# Side-chain replacements in a minibinder against a carrier domain-containing protein

The starting design is a helical minibinder of 87 residues that rests its first and third helices against a largely helical face of the target, a carrier domain-containing protein. All structures and outcomes here are computed predictions, and none has been tested by experiment.

Target sequence: MNTAPRYIALRRILSESARLDVPVDQIEDATDLYDHGLSSLATVQIMLAVEDAFDIEIPDAMLTRRLFQSIDSLAAAVLSLAVNKAEV

Starting design: SPEEIEKQRIFNGILIFSQAYNREAQEIKRRMEAEGLPLKGSGLRGEAREALEKVLELFKKKFSDPKAIAEFKSILEVLLEDFVRNN

A model of the two together, with the target as the first chain:
Amino acid sequence: MNTAPRYIALRRILSESARLDVPVDQIEDATDLYDHGLSSLATVQIMLAVEDAFDIEIPDAMLTRRLFQSIDSLAAAVLSLAVNKAEV
Amino acid sequence: SPEEIEKQRIFNGILIFSQAYNREAQEIKRRMEAEGLPLKGSGLRGEAREALEKVLELFKKKFSDPKAIAEFKSILEVLLEDFVRNN
């Protein structure tokens, strides 16, 4: 389990928005989130929460199913888009 | 497959148009704050509803699948209620 600030924040967002079939602390960083009940509504809510939490704008080209595949995929997007990388 | 490509296109579209709605909603909030208008009350809900209808009509120009339209509309309704509740 990665303990970088972006991973901690993403796990919090998932716990609040994703409504997964298991607690988020039982999900590994590479675990396929769609296998755990990630819905279309949840992906929208996660997208908006991530943009707000990290003060980023996710470009259209990244708004695909692959973005929400895992905590790792979300974390990679946050890392690449963050204005202040020291805080992520 | 053509069916999977279309499902992916719809998935992407729902995310893109939801982001657009959220940006519109945040602009409404900023404008009302700048004008000194109260955010609580029917004014904010009315503006959020107008934005919802605008974005939904744009979505319909690009996506004709009735199931996709219904799904997107239900998501927009949740986003509107969340926006109004949190302001």

On binder helix 1, F11 and L15 cover a patch formed mainly by target T43, V44, M47, L63, T64 and F68. Farther along, binder Q19 and R23 meet the acidic target residues E51 and E57. On helix 3, binder I75, V78 and L79 lie over target L41, V44 and L48, while binder E71 hydrogen-bonds to target S40.

Each trial makes replacements in the best binder so far, called the reference, and is compared with it. The starting design is the first reference.

## 1. L15I

Binder L15, which sits among target T43, V44, M47, L63 and F68, becomes isoleucine. With L15I applied, predicted binding is greatly reduced, and the reference stays. The variant cannot be placed reliably on the target. Both side chains are hydrophobic and equal in size, so shape probably matters: isoleucine branches next to the backbone and may fill the site poorly.

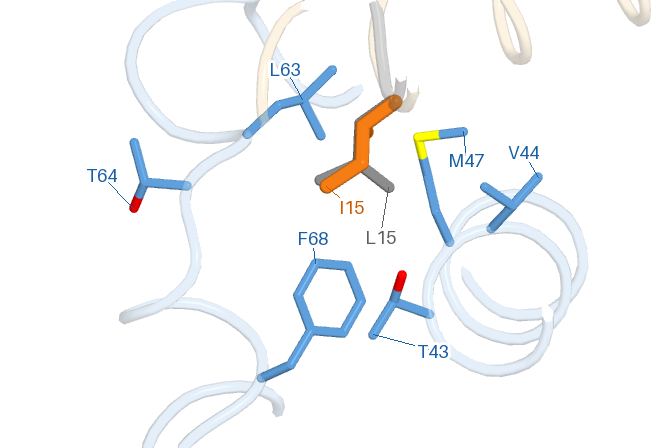
L15I overlaid on the reference pose near target V44, M47, L63 and F68, with the old side chain gray, the new one orange and target residues blue. Each close-up shows one of several predicted models, with close polar atoms joined by dashes; some don't hold up in repeat predictions, and the text doesn't count them.

## 2. R23E

This replacement reverses the charge of binder R23, the salt-bridge partner of target E57. Variant R23E is predicted to be strongly affinity-lowering and is dropped. No dependable binding mode emerges. Glutamate cannot keep the bridge and is probably repelled by this acidic part of the target.

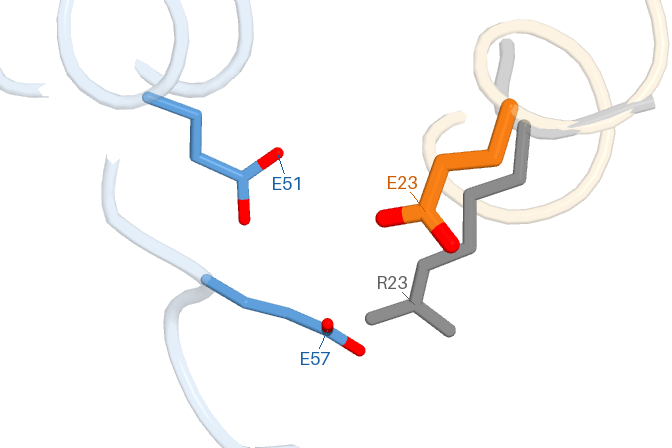
R23E overlaid on the reference pose, with target E51 and E57.

## 3. I14T/Q19L/R23Q

Binder I14 grazes target S40 and V44, and binder R23 pairs with target E57. Binder Q19 lies against target M47 and hydrogen-bonds to target E51 and the I58 backbone. The three replacements together give a large computed loss in affinity and are not kept. The complex is left uncertain. Losing polar partners for the acidic patch is a plausible cause, although no replacement is isolated.

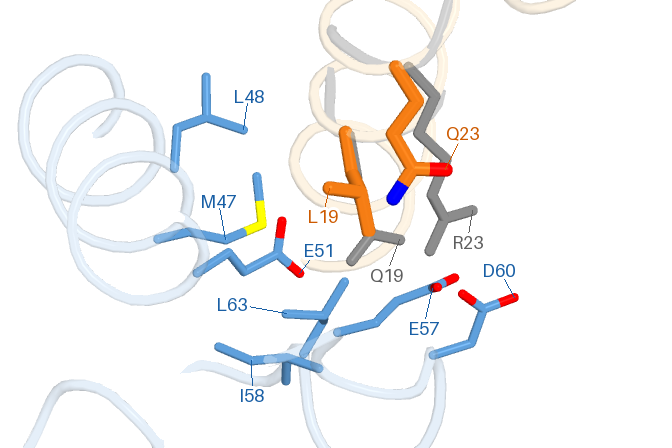
Q19L and R23Q overlaid on the reference pose, near target M47, E51, E57 and I58.

## 4. I16V/R23F/D82L

Binder I16 touches target D60 and L63, binder R23 bridges to target E57, and binder D82 just reaches target Q45. With I16V/R23F/D82L applied, modelled binding is much weaker, so the reference stands. There is no trustworthy arrangement to inspect. Removal of the arginine's charge may contribute, but so may the other changes.

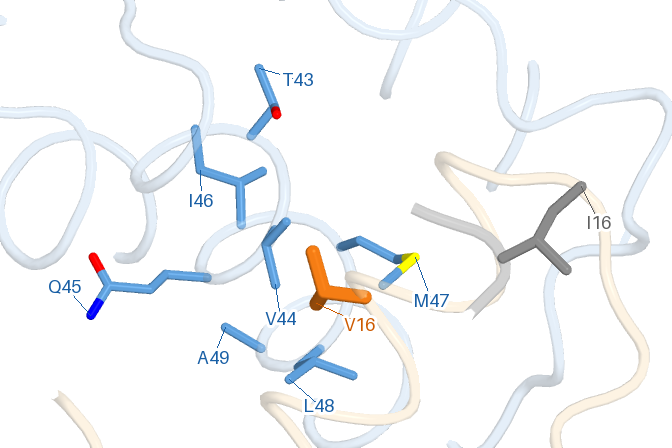
I16V overlaid on the reference pose, with target residues T43 through A49.

## 5. N12G/S18Y/Q19Y

Binder N12 contacts target T64, binder S18 contacts target V44, and binder Q19 meets target M47, E51 and I58. The variant is predicted to be sharply affinity-lowering and is discarded. Its position on the target is unresolved. The tyrosines may crowd the interface, and glycine may loosen the helix.

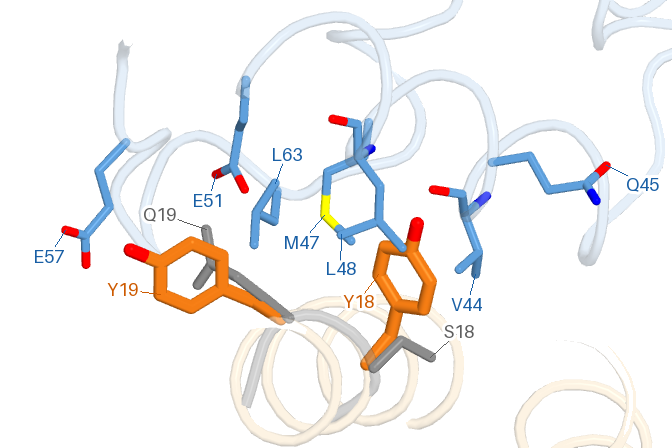
S18Y and Q19Y overlaid on the reference pose, near target V44, M47, L48 and E51.

## 6. F11E/N12M/D82L

Binder F11 lies against target T43, T64, R65 and F68. Binder N12 also touches target T64, and binder D82 skims target Q45. The calculation shows a large loss in affinity for this variant, and the reference is unchanged. No reliable complex is found. Trading an aromatic ring for a charge that is costly to bury is a likely factor, though it is not tested alone.

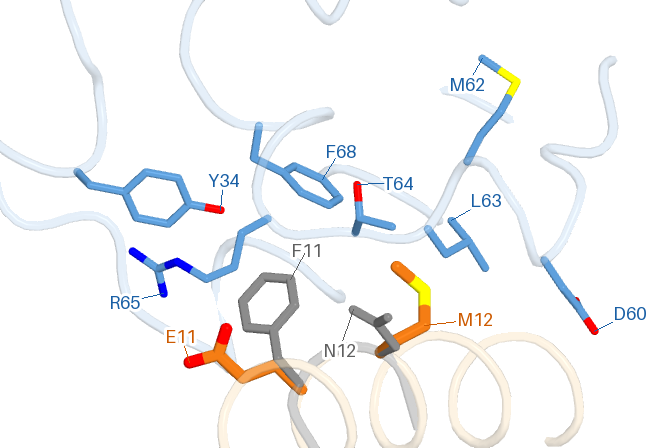
F11E and N12M overlaid on the reference pose, near target L63, T64, R65 and F68.

## 7. L15Y/Q19I/R23H

These replacements alter binder L15 in the hydrophobic patch, along with binder Q19 and R23, the partners of target E51 and E57. With all three applied, expected binding falls steeply, and none is retained. The placement is too uncertain to assign contacts. Added bulk in the patch and weaker polar pairing could both be responsible.

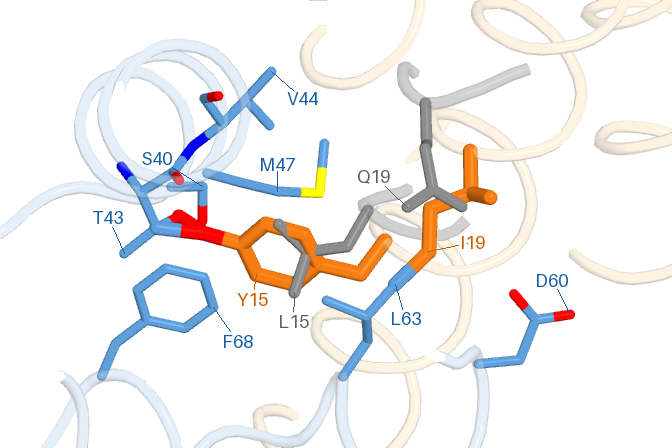
L15Y and Q19I, with target T43, V44, M47, D60, L63 and F68.

## 8. D82E

Binder D82, in only marginal contact with target Q45, is lengthened by a methylene group. Variant D82E is predicted to be affinity-enhancing and becomes the reference. Binder E82 now hydrogen-bonds to target Q45. Because the charge is unchanged, the benefit probably comes from the longer reach.

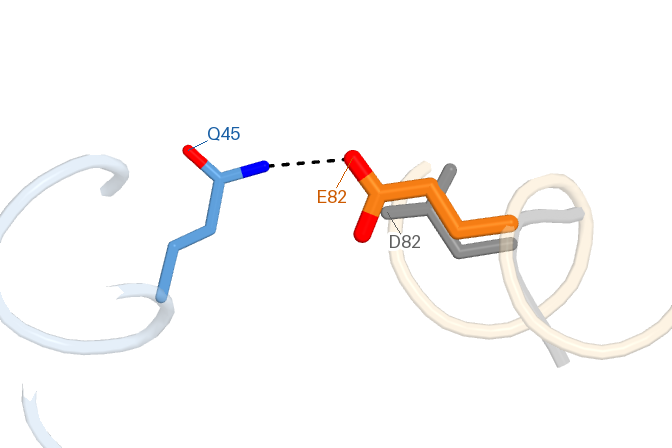
D82E beside target Q45.

## 9. S18A/Q19R/E27K

Binder S18 rests on target V44, binder Q19 hydrogen-bonds to target E51 and the I58 backbone, and binder E27 has no lasting contact with the target. The variant shows a large computed gain in affinity and becomes the reference, carrying D82E with it.

Binder A18 still touches target V44. Binder R19 keeps the bond to the target I58 backbone, leans on target L48 and forms salt bridges with target E51 and D60. Binder K27 remains out of steady contact. Nearby, binder N12 trades its contact with target T64 for hydrogen bonds to the backbone of target D60 and L63. Alanine favors helices and suits a nonpolar neighbor, while added positive charge suits an acidic target, but this trial cannot separate those effects.

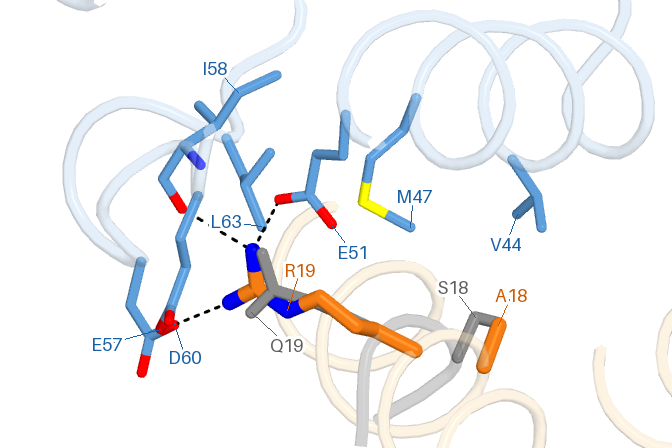
S18A and Q19R, with target V44, E51, I58 and D60.

## 10. R19Q

Binder R19, which bridges target E51 and D60, reverts to glutamine. With R19Q applied, predicted binding is about the same, and the reference keeps arginine. Glutamine recovers its earlier contacts with target M47, E51 and I58. Binder N12 returns to target T64, binder I16 regains target L63, and binder F11 loses target F68.

The arginine's salt bridges therefore seem unnecessary for most of the preceding gain. That points to S18A or E27K, of which only S18A is at the interface, although neither is isolated.

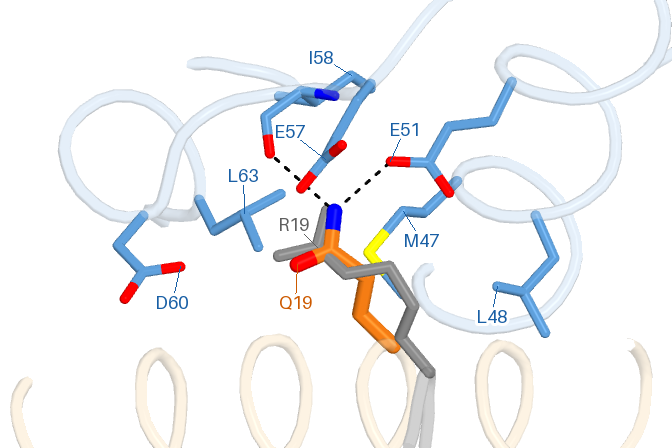
R19Q, with target M47, E51, I58 and D60.

## 11. N12A

Binder N12, hydrogen-bonded to the backbone of target D60 and L63, is shortened to alanine. Variant N12A is modelled as affinity-preserving and is not adopted. Alanine only brushes target L63, which binder F11 now also contacts. The lost hydrogen bonds apparently add little, or the new packing offsets them.

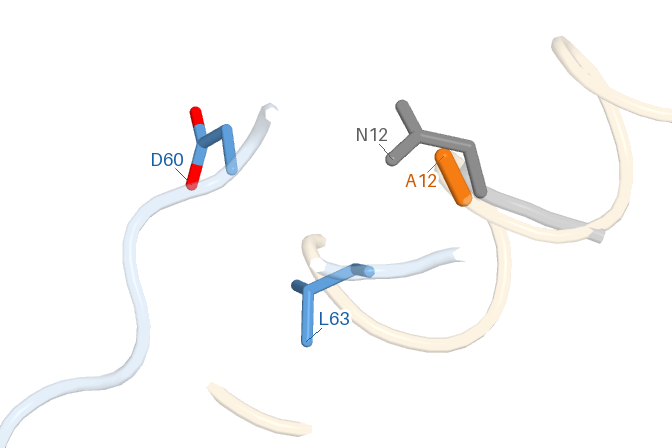
N12A, with target D60 and L63.

## 12. L15Y

Tyrosine replaces binder L15 amid target T43, V44, M47, L63 and F68, this time alone. The result is a large predicted loss in affinity, so leucine stays. Tyrosine keeps those neighbors and hydrogen-bonds to target T43, and binder R19 gains a salt bridge to target E57. However, binder F11 loses target T43 and F68, and binder A18 loses target V44. The larger ring appears to disturb the surrounding packing at a cost that the new polar contacts do not repay.

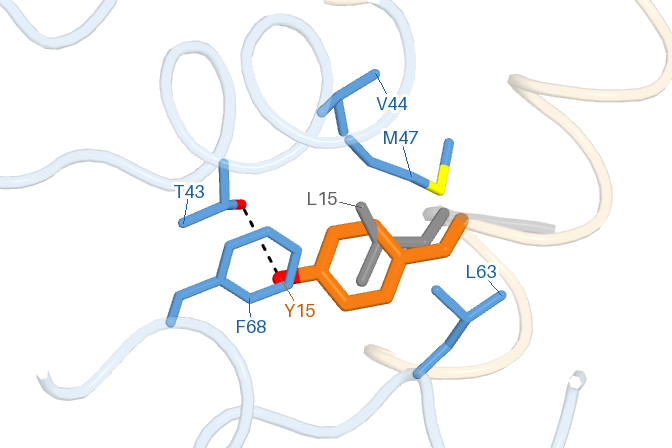
L15Y among target T43, V44, M47, L63 and F68.

## 13. N22Y

Binder N22, which lies against target L48, becomes tyrosine. With N22Y applied, binding is expected to be maintained, and the reference stands. The ring still contacts target L48 and adds a hydrogen bond to target D52. That bond may bring little because water competes for polar groups at the edge of an interface.

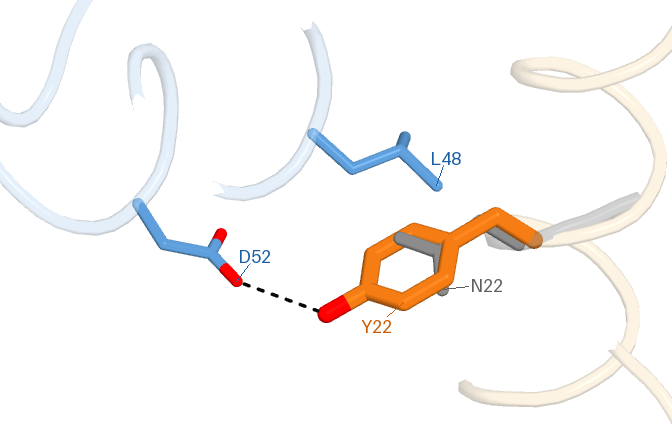
N22Y, with target L48 and D52.

## 14. F11H/L15F/R19H

Binder F11 and L15 share the patch around target T43 and F68, while binder R19 pairs with target E51 and D60. The variant is computed to be strongly affinity-lowering and is set aside. Binder H11 has only a glancing contact with target S40. Binder F15 gains target T64 but loses target V44 and M47. Binder H19 hydrogen-bonds to target E51 without salt bridges, and binder N12 loses its backbone bonds. Since trial 10 tolerates similar polar losses, disrupted hydrophobic packing is the likelier cause.

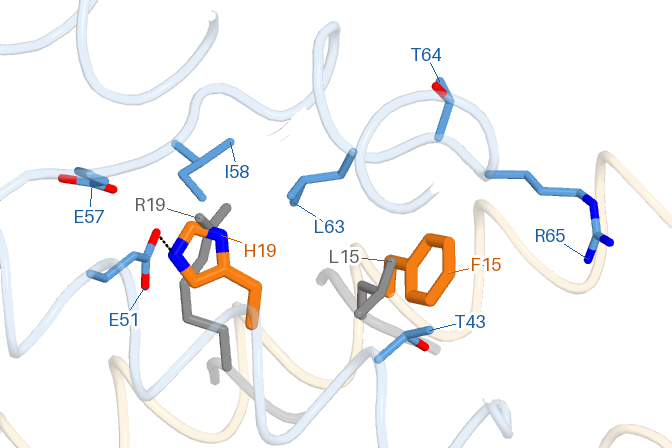
L15F and R19H, with target T43, E51, L63 and T64.

## 15. E35A

Binder E35, on helix 1 but without a persistent target contact, becomes alanine. The prediction is essentially no change in affinity, and the replacement is not kept. Alanine does not engage the target either, which probably explains the indifference.

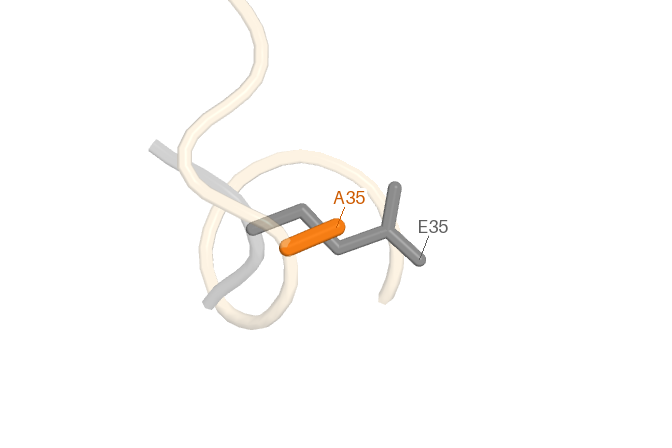
E35A, with no target residue close enough to be drawn.

## 16. I16K

Lysine replaces binder I16, which in the reference touches target D60. With I16K applied, modelled binding is roughly maintained, and isoleucine stays. Lysine lies against target D60 but forms no salt bridge, suggesting that an opposite charge nearby is not enough to help.

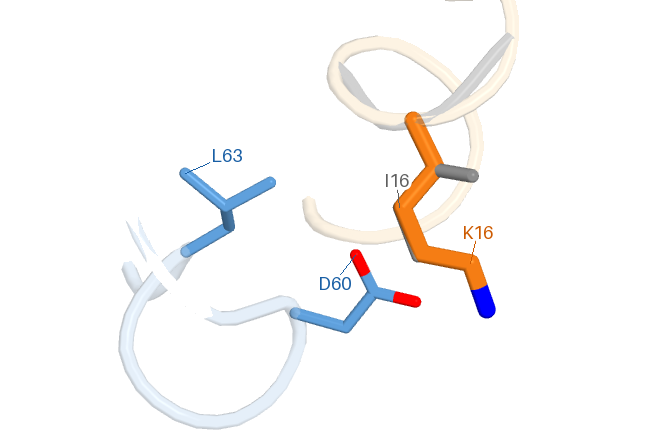
I16K, with target D60 and L63.

## 17. R19I/E71Q/I75M

Binder R19 engages target L48, E51, I58 and D60. Binder E71 hydrogen-bonds to target S40, and binder I75 covers target S40, L41 and V44. The variant is predicted to be severely affinity-lowering and is dropped. It finds no convincing position on the target. Isoleucine cannot supply the side-chain hydrogen bonds common to glutamine and arginine, but the helix 3 changes may matter as well.

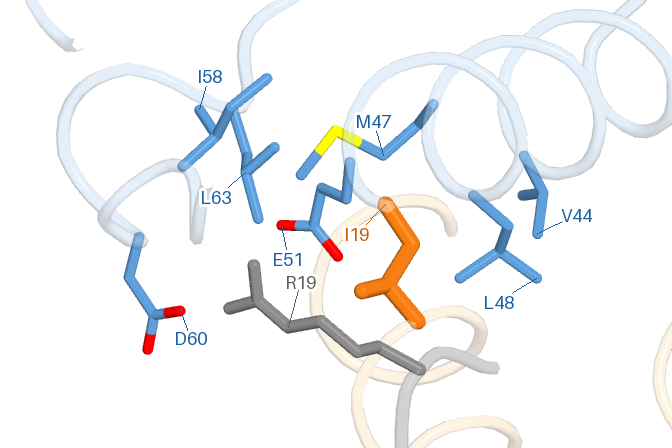
R19I, with target L48, E51, I58 and D60.

## 18. V78T

Binder V78, in contact with target L41, becomes the similarly shaped but more polar threonine. Computed affinity is about unchanged, and the reference keeps valine. Threonine preserves the contact with target L41, so shape may be sufficient here.

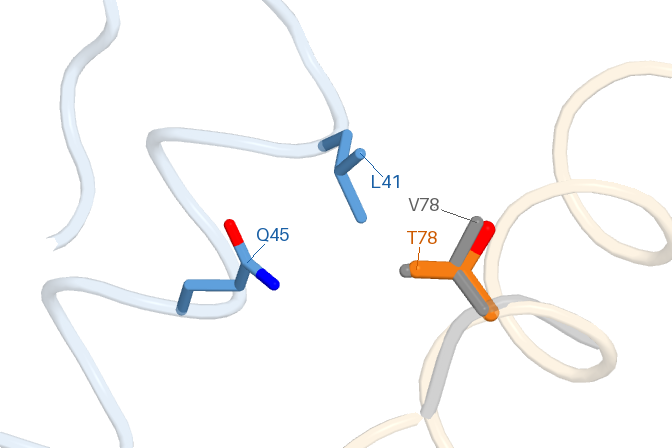
V78T, with target L41 and Q45.

## 19. M32Y/E53L/K67D

Binder M32, E53 and K67 lie on helices 1, 2 and 3, respectively, and none consistently touches the target. With M32Y/E53L/K67D applied, predicted binding holds about level, and the reference is retained. The new side chains also stay clear of the interface, consistent with their lack of effect.

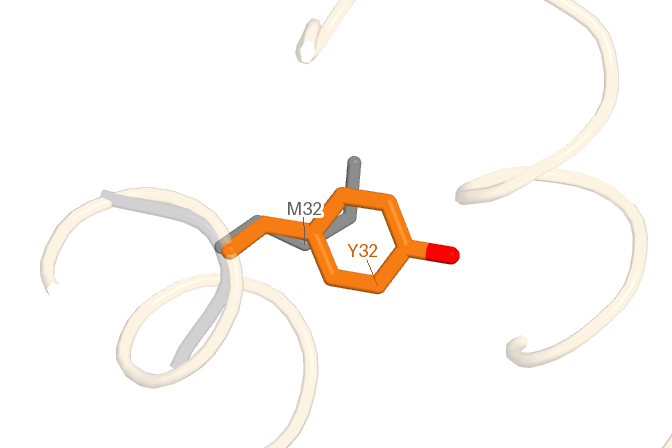
M32Y, with no target residue near enough to be shown.

## The final design and what the target favors

The best design is the variant from trial 9, which carries S18A/Q19R/E27K/D82E. It is predicted to bind far better than the starting design, and its interface is modelled with confidence.

Final design: SPEEIEKQRIFNGILIFARAYNREAQKIKRRMEAEGLPLKGSGLRGEAREALEKVLELFKKKFSDPKAIAEFKSILEVLLEEFVRNN

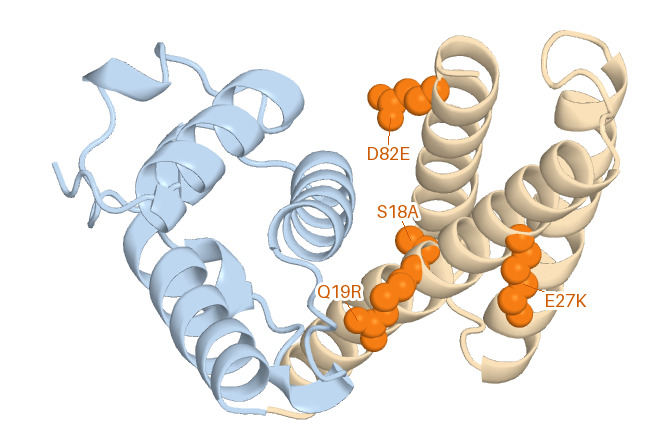
The whole final complex, with the target pale blue, the binder pale orange and the side chains that differ from the start as orange spheres.

The predictions favor a closely fitted hydrophobic center, with binder F11 and L15 over the patch around target T43, M47, L63 and F68. Position 15 prefers leucine, as both isoleucine and tyrosine fare far worse. The case for phenylalanine at 11 rests on its contacts and on combined replacements. A small residue at binder position 18 appears to suit target V44. Binder I75, V78 and L79 extend the nonpolar surface, with threonine tolerated at 78.

Toward the target's acidic patch, the predictions favor a long hydrogen-bond donor at binder position 19, either arginine or glutamine, and arginine at 23 opposite target E57. At binder position 82, glutamate reaches target Q45 better than aspartate does. The single replacements at binder positions 12, 16 and 22 make little difference, as do the trials confined to residues outside the interface.

The changes to avoid, on these predictions, are altered branching or extra bulk at binder position 15, negative charge at 23 and, less certainly, polar residues at 11 or nonpolar ones at 19. An added hydrogen bond is unlikely to help if it disturbs the central packing.